# Nanobody substitutions against the glucose PTS transporter subunit EIIB

The target is the glucose PTS transporter subunit EIIB from Actinomycetes.

Target sequence: MSKAADLLAGLGGSDNIVEIEPCITRLRTEVENPSLVDEKALKAAGAHGVVVAGSVVQVIVGPEADTLAEDIEDLR

Starting nanobody, numbered sequentially along the chain: QVQLQESGGGLVQAGGSLRLSCAASGHTDSIRAMGWFRQAPGKEREFVGAIRWRSGRTSYADSVKDRFTISRDNAKNTVYLEMNNLKPEDTAVYYCAASKGYTGRRMIEDKVHYWGQGTQVTVSS

Backbone model:
């Protein structure tokens, strides 16, 4: 599984993602159901940190944020 | 922070063609997708097509697929909509849209970050 695939699964899958906004080192992800977000899975996929605030999940991924956002979108 | 300016609208006969342009200015580094929506009188604004700014991948509404083409000029921060084989049902105000993020295959109206003022396209029988 690619890093993008693992991150997508940790965010709860394609149907759980409303929007992915890459910002320098972060993926700012709006989700439908935050209870489907698996923070341990996201860290296992290589996230340096995860911040959950309501339906917004910020996933700290480092300098590849733009590439990862595109790769995740290609899987959806 | 980002301004979008459409141009190229007008009156055309059915079967004809038009090319719309949308120039982005201001803080454009944050743009990740650009595209087009349209709103016919009495209808809700609907998705027409989009292009991912980095990859160039495009997507289109089924009603315009194979007739409309979206392209970009990165040096000018401009997106184009080439409309061919126009039909009266294509009559609408066409809005340029830009987003800082991705919402799947299509842009979603409620997640568009920047809108143009719109340009009228009228297709006569």
């Amino acid at each position: 599984m690619s890093k993008a695939a693992d991150l997508l699964a940790g965010l709860g899958g394609s149907d759980n993602i409303v929007e992915i906004e890459p910002c320098i080192t972060r993926l700012r992800t709006e989700v439908e159901n935050p209870s489907l977000v698996d923070e341990k899975a996201l860290k296992a996929a290589g996230a340096h940190g995860v911040v959950v605030a309501g339906s917004v999940v910020q996933v700290i991924v480092g300098p590849e944020a733009d590439t990862l956002a595109e790769d995740i979108e290609d899987l959806r | 922070q980002v301004q979008l300016q459409e141009s190229g609208g007008g009156l055309v006969q059915a079967g004809g063609s038009l090319r719309l342009s949308c120039a982005a200015s201001g803080h454009t580094d944050s743009i990740r997708a650009m595209g087009w929506f349209r709103q016919a009188p009495g209808k809700e604004r609907e998705f027409v097509g989009a292009i991912r700014w980095r990859s160039g991948r495009t997507s289109y509404a089924d009603s315009v697929k194979d007739r409309f083409t979206i392209s970009r000029d990165n040096a000018k921060n401009t997106v184009y909509l080439e409309m061919n084989n126009l039909k009266p049902e294509d009559t609408a105000v066409y809005y340029c849209a830009a987003s800082k993020g991705y919402t799947g295959r299509r842009m979603i109206e409620d997640k568009v970050h920047y809108w143009g003022q719109g340009t009228q396209v009228t297709v006569s029988s």

All structures and outcomes here are a structural model's predictions, plausible but untested by experiment.

## The binder's CDR3 and CDR2 loops

What does p.Thr103Trp, in CDR3, do to the starting design?

Result: The candidate underperforms in silico by a wide margin. Thr103 rests against target Glu19, whereas with tryptophan the model finds no reliable binding arrangement. A large indole ring may not fit where the compact threonine sits.

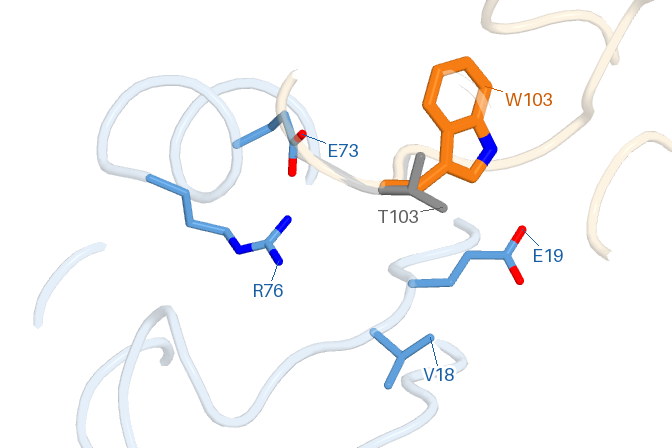
Binder p.Thr103Trp near target Val18, Glu19, Glu73 and Arg76, with the old side chain gray, the new one orange and target residues blue. These views use one predicted model apiece and draw its polar contacts as dashes; only those that persist from model to model count as bonds in the text.

How does p.Trp53Val, in CDR2, compare?

Result: It outperforms the starting design in silico and becomes the baseline. Neither residue makes lasting contact with the target, and binder Lys100 even loses its salt bridge to target Glu21. The contacts do not explain the gain, though a smaller side chain might help the loop settle.

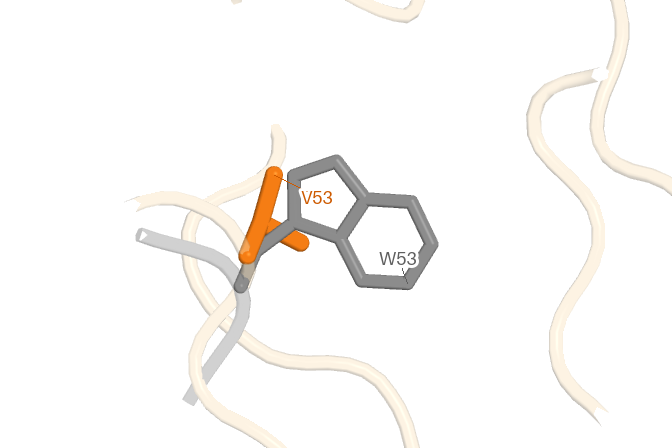
Binder p.Trp53Val, with no target residue near enough to draw.

With Val53 in place, what follows from p.Arg57Phe in CDR2?

Result: This candidate underperforms in silico. Arg57 forms a salt bridge with target Asp74, while the uncharged phenylalanine finds no stable partner. Binder Arg54 takes over from Arg52 in pairing with target Glu70, and binder Lys100 regains its bridge to target Glu21. These shifts apparently fail to compensate, suggesting that this acidic stretch of helix favors a positive charge at 57.

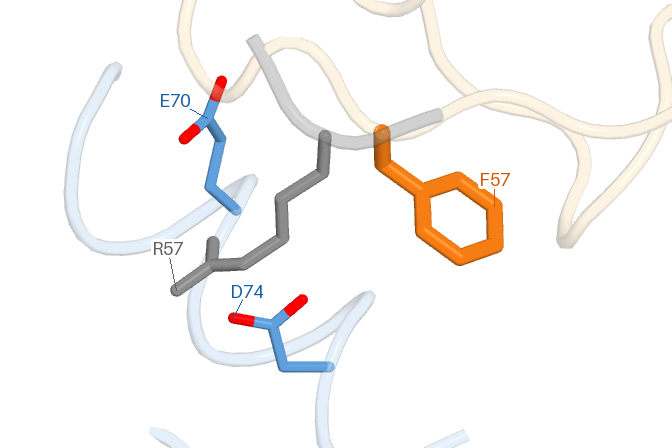
Binder p.Arg57Phe with target Glu70 and Asp74.

## CDR3 along the target's strand and helix

What happens with p.Gly101Arg?

Result: In silico, it underperforms the baseline heavily. Gly101 only grazes target Glu19, Ile20 and Glu21, and the arginine variant has no dependable placement. Positive charge would seem to suit those glutamates, but there may be too little room for a side chain this close to the strand.

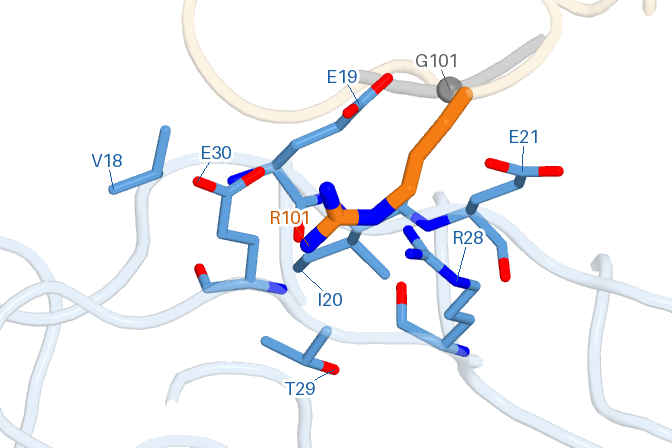
Binder p.Gly101Arg, overlaid on the baseline pose, beside target Val18 to Glu21 and Arg28 to Glu30.

How does p.Gly104Asp fare?

Result: The substitution underperforms severely in silico. The Gly104 backbone hydrogen-bonds to target Glu73, and with aspartate the complex becomes uncertain. Adding a side chain may disturb this close approach, and a negative one could also repel the glutamate.

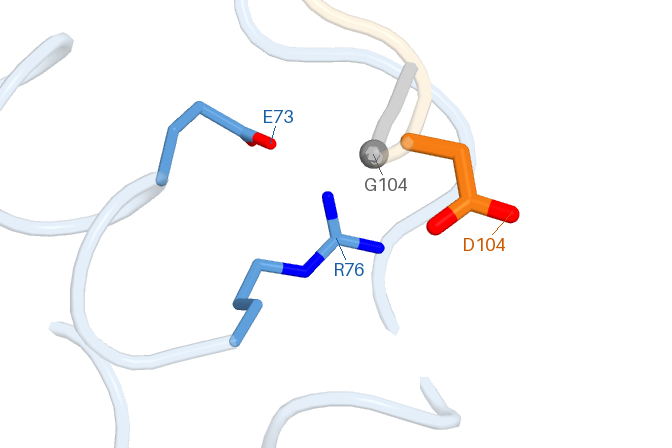
Binder p.Gly104Asp with target Glu73 and Arg76.

What is the effect of p.Tyr102Ser?

Result: The candidate greatly underperforms in silico. Tyr102 forms a backbone-to-backbone hydrogen bond with target Ile20, lies against target Pro22, Ala69, Glu70 and Glu73, and hydrogen-bonds to Glu70. The serine variant cannot be positioned with confidence. Serine keeps a hydroxyl but lacks the ring and reach that probably let tyrosine span strand and helix.

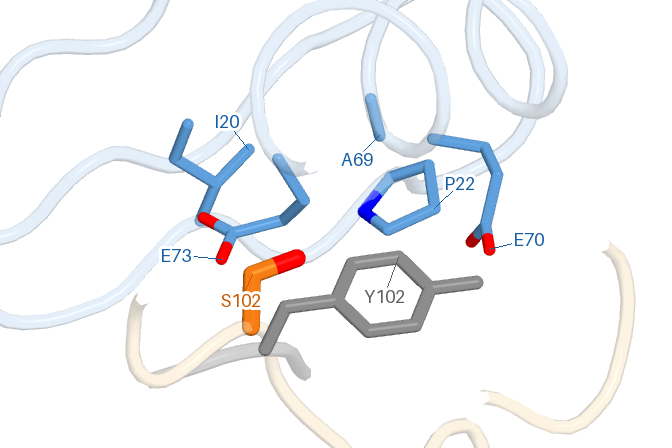
Binder p.Tyr102Ser among target Ile20, Pro22, Ala69, Glu70 and Glu73.

How does the binder respond to p.Gly101Ile?

Result: It underperforms in silico, and by a lot. Isoleucine presses against target Glu19 and Glu21, which glycine only brushes, but binder Tyr102 loses its backbone bond to target Ile20 and binder Lys100 leaves target Glu21. Binder Arg52 shifts its packing from target Glu73 to Glu70, and binder Arg32 and Arg52 gain hydrogen bonds to the target backbone.

Taken with the arginine variant, this suggests that bulk at 101 pushes CDR3 away from the strand. More contact is not necessarily a better fit.

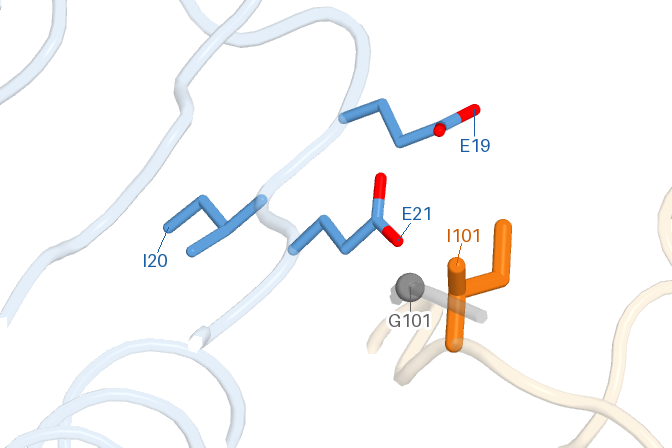
Binder p.Gly101Ile against target Glu19, Ile20 and Glu21.

Where does p.Tyr102Trp leave the design?

Result: It underperforms markedly in silico. Tyrosine's contacts across strand and helix give way to an ill-defined complex. Tryptophan is aromatic too, but is wider and lacks the hydroxyl. Since serine also fares badly, the site appears to select for tyrosine's particular shape and polarity.

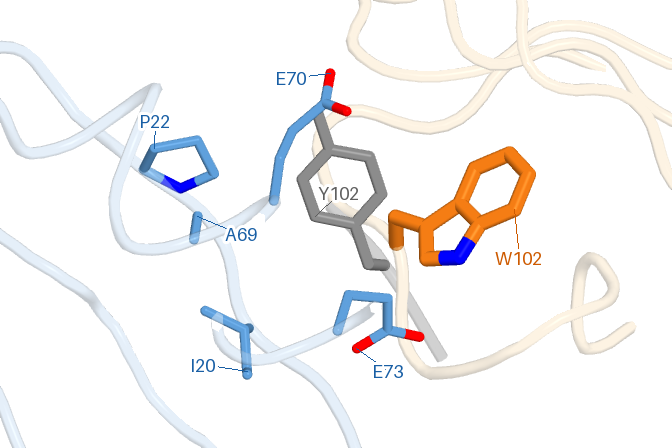
Binder p.Tyr102Trp, overlaid on the baseline pose, among target Ile20, Pro22, Ala69, Glu70 and Glu73.

What comes of p.Lys100Tyr?

Result: By a large margin, the candidate underperforms in silico. Both side chains lie against target Glu21, and the only contact lost is binder Arg54's salt bridge to target Asp66. That hardly accounts for so large a drop. Lysine's charge may suit the acidic strand even without the salt bridge, which the baseline already lacks.

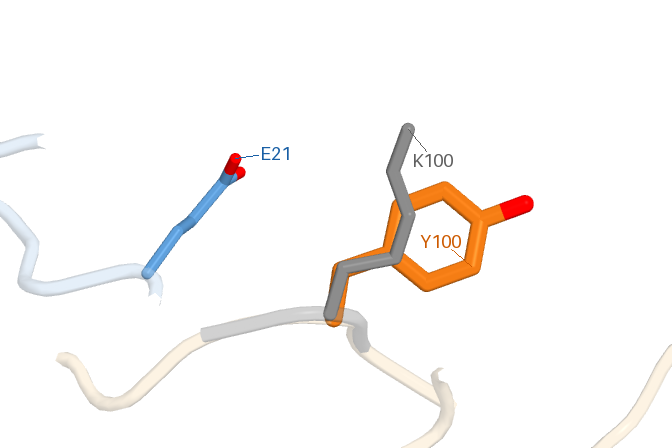
Binder p.Lys100Tyr beside target Glu21.

What does p.His113Asp, toward the end of CDR3, bring?

Result: It strongly underperforms in silico. His113 sits at the fringe of target Glu19 and Glu21, and the aspartate variant has no trustworthy docked position. Repulsion from those glutamates is a plausible cause, since charge acts beyond direct contact.

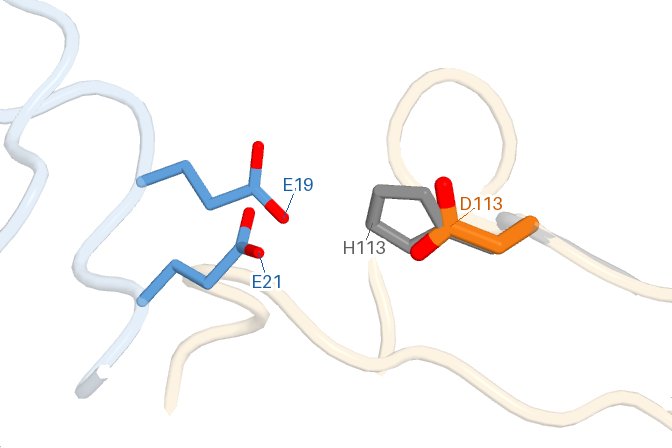
Binder p.His113Asp, overlaid on the baseline pose, near target Glu19 and Glu21.

## The binder's CDR1 loop

How does p.Arg32Asn compare with the baseline?

Result: The candidate underperforms badly in silico. Arg32 lies against target Pro22 and forms a salt bridge with target Asp66. The shorter, neutral asparagine only skims Pro22 and loses the bridge, while binder Tyr102 loses its hydrogen bond to target Glu70. Arginine's length and charge probably both matter here.

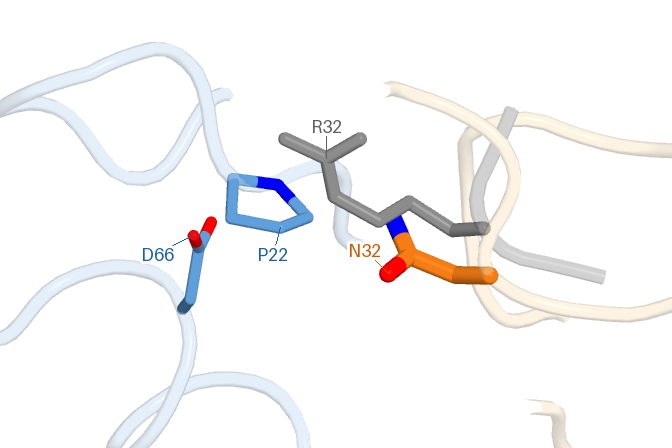
Binder p.Arg32Asn with target Pro22 and Asp66.

What is the outcome of p.Ala33Val?

Result: It outperforms the baseline in silico, so Val33 is carried forward alongside Val53. Neither alanine nor valine holds a contact with the target, and binder Arg54 loses its salt bridge to target Asp66, so that bridge seems dispensable. The contacts leave the gain unexplained, although valine might improve packing within the nanobody.

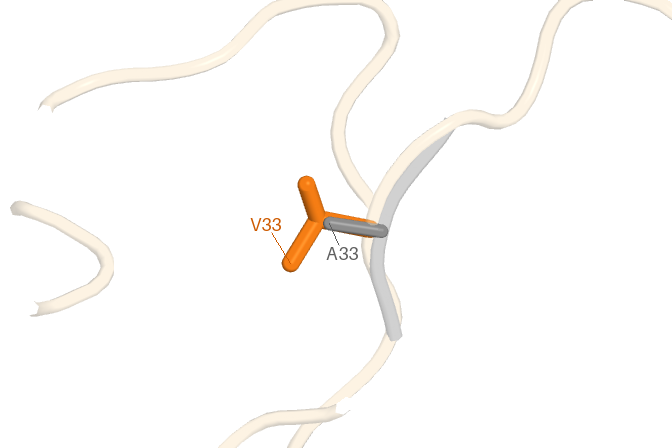
Binder p.Ala33Val, with no target residue in drawing range.

## CDR3 near target Glu73, and the periphery

On this baseline, what does p.Gly104Asn do?

Result: It underperforms substantially in silico. Asparagine rests against target Arg76, but glycine's backbone hydrogen bond to target Glu73 is gone. Because asparagine is neutral, charge alone is unlikely to explain the earlier aspartate result.

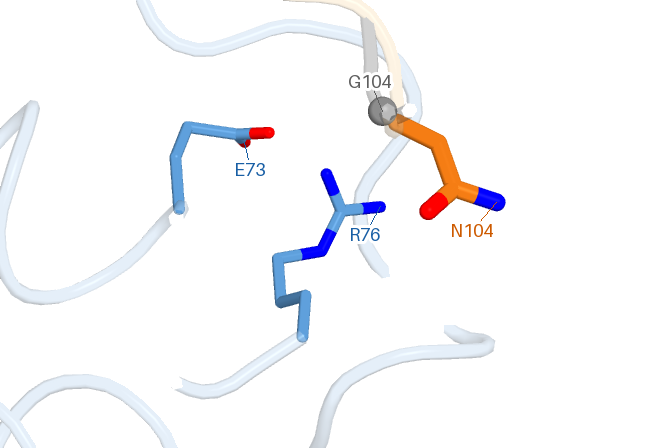
Binder p.Gly104Asn with target Glu73 and Arg76.

And p.Gly104Arg?

Result: This candidate underperforms in silico, though less than the asparagine one. Arginine forms a salt bridge with target Asp15, packs against target Arg76 and hydrogen-bonds to its backbone. It also brings positive charge close to that arginine and forfeits the backbone bond to target Glu73. The new contacts seem to offset only part of the cost.

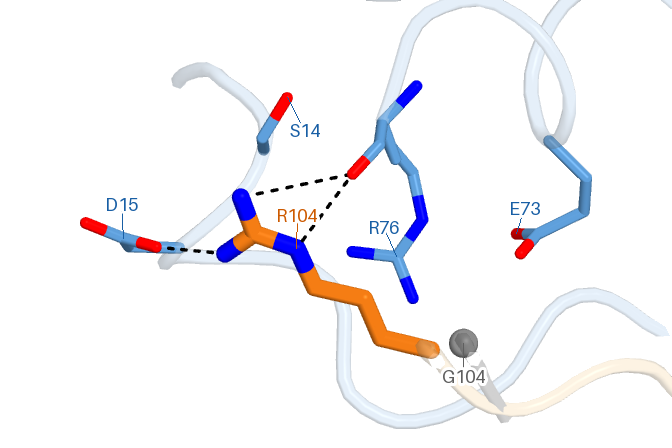
Binder p.Gly104Arg near target Ser14, Asp15, Glu73 and Arg76.

What changes with p.Asp29Tyr in CDR1?

Result: The candidate roughly matches the baseline in silico and is not adopted. Neither side chain engages the target consistently, which may be why such different chemistry is tolerated.

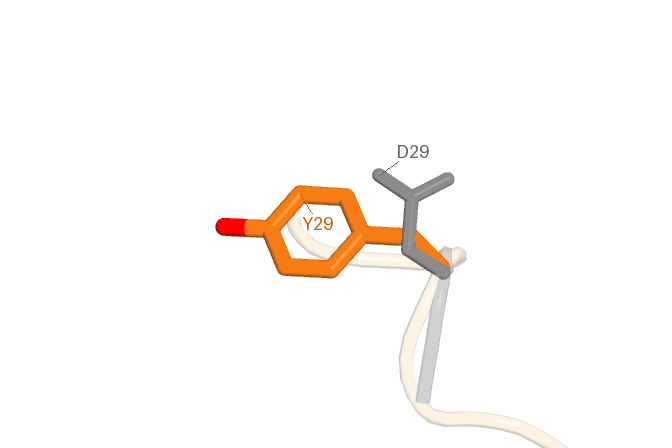
Binder p.Asp29Tyr, with no target residue close enough to show.

How about p.Asp110Ser in CDR3?

Result: In silico it is about level with the baseline, so Asp110 stays. Both residues lack a persistent target contact. As at position 29, removing a negative charge away from the contact surface brings no clear benefit, even against this acidic site.

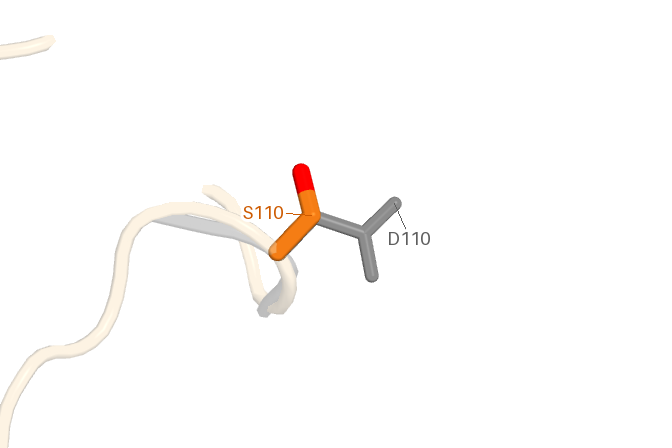
Binder p.Asp110Ser, with no target residue nearby to draw.

What does the model make of p.Gly104Tyr?

Result: It underperforms sharply in silico. In place of glycine's backbone bond to target Glu73, tyrosine leaves the complex poorly defined. Acidic, neutral, basic and aromatic replacements all fall short, suggesting that glycine's small size or backbone flexibility is what counts.

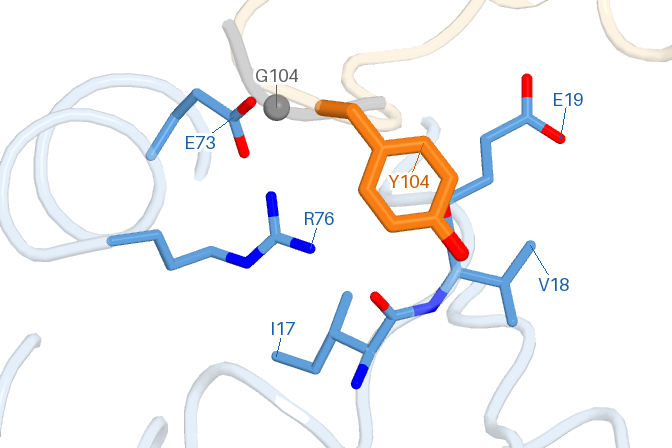
Binder p.Gly104Tyr, overlaid on the baseline pose, near target Ile17, Val18, Glu19, Glu73 and Arg76.

What follows from p.Arg105Trp in CDR3?

Result: The substitution underperforms in silico by a wide gap. Arg105 only just reaches target Glu73, and tryptophan makes similarly faint contact with target Glu73 and Arg76. These contacts do not explain the drop. Lost positive charge near the acidic helix, or an altered loop shape, could contribute.

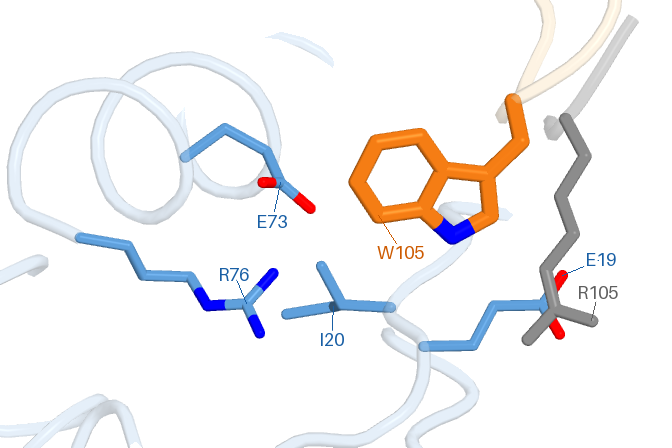
Binder p.Arg105Trp, with the old binder overlaid on the new pose, near target Glu19, Ile20, Glu73 and Arg76.

## What the target wants from a binder

The best design combines p.Trp53Val and p.Ala33Val. It far outperforms the starting nanobody in silico, and its interface is predicted with confidence.

Final sequence: QVQLQESGGGLVQAGGSLRLSCAASGHTDSIRVMGWFRQAPGKEREFVGAIRVRSGRTSYADSVKDRFTISRDNAKNTVYLEMNNLKPEDTAVYYCAASKGYTGRRMIEDKVHYWGQGTQVTVSS

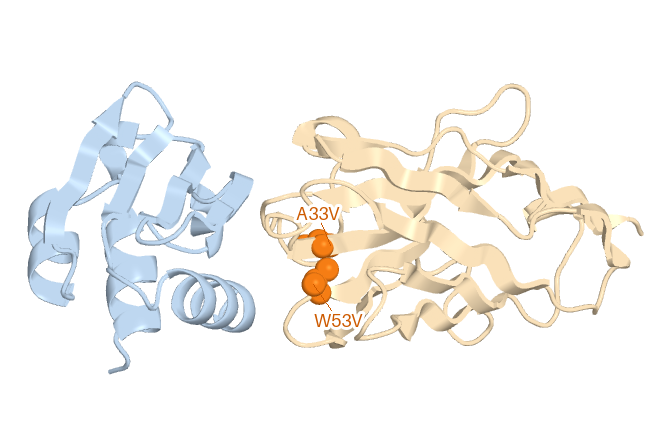
The final complex, with the target pale blue, the binder pale orange and the side chains that differ from the start as orange spheres.

The predictions favor a close-fitting CDR3 centered on Tyr102, whose backbone pairs with target Ile20 while its side chain spans Pro22 and the helix around Glu70. In that loop they favor glycine at 101 and 104, and compact threonine at 103 against target Glu19.

Around this core, they favor positive side chains facing the target's acids: binder Arg32 at Asp66, Arg57 at Asp74, Lys100 beside Glu21 and Arg105 near Glu73. Other binder residues contribute contacts but are not varied here. Arg52 pairs with target Glu70 and Asp74, Lys111 pairs with target Glu30, Ser55 hydrogen-bonds to target Glu70, and Arg54 rests on target Asp66.

The predictions disfavor bulk at binder positions 101, 103 and 104, a smaller or larger replacement for Tyr102, negative charge at 113, and neutral replacements for the basic residues tested. The gains come from valines at 33 and 53, neither in steady contact with the target, so the modelled results favor preserving the contact residues and adjusting their neighbors.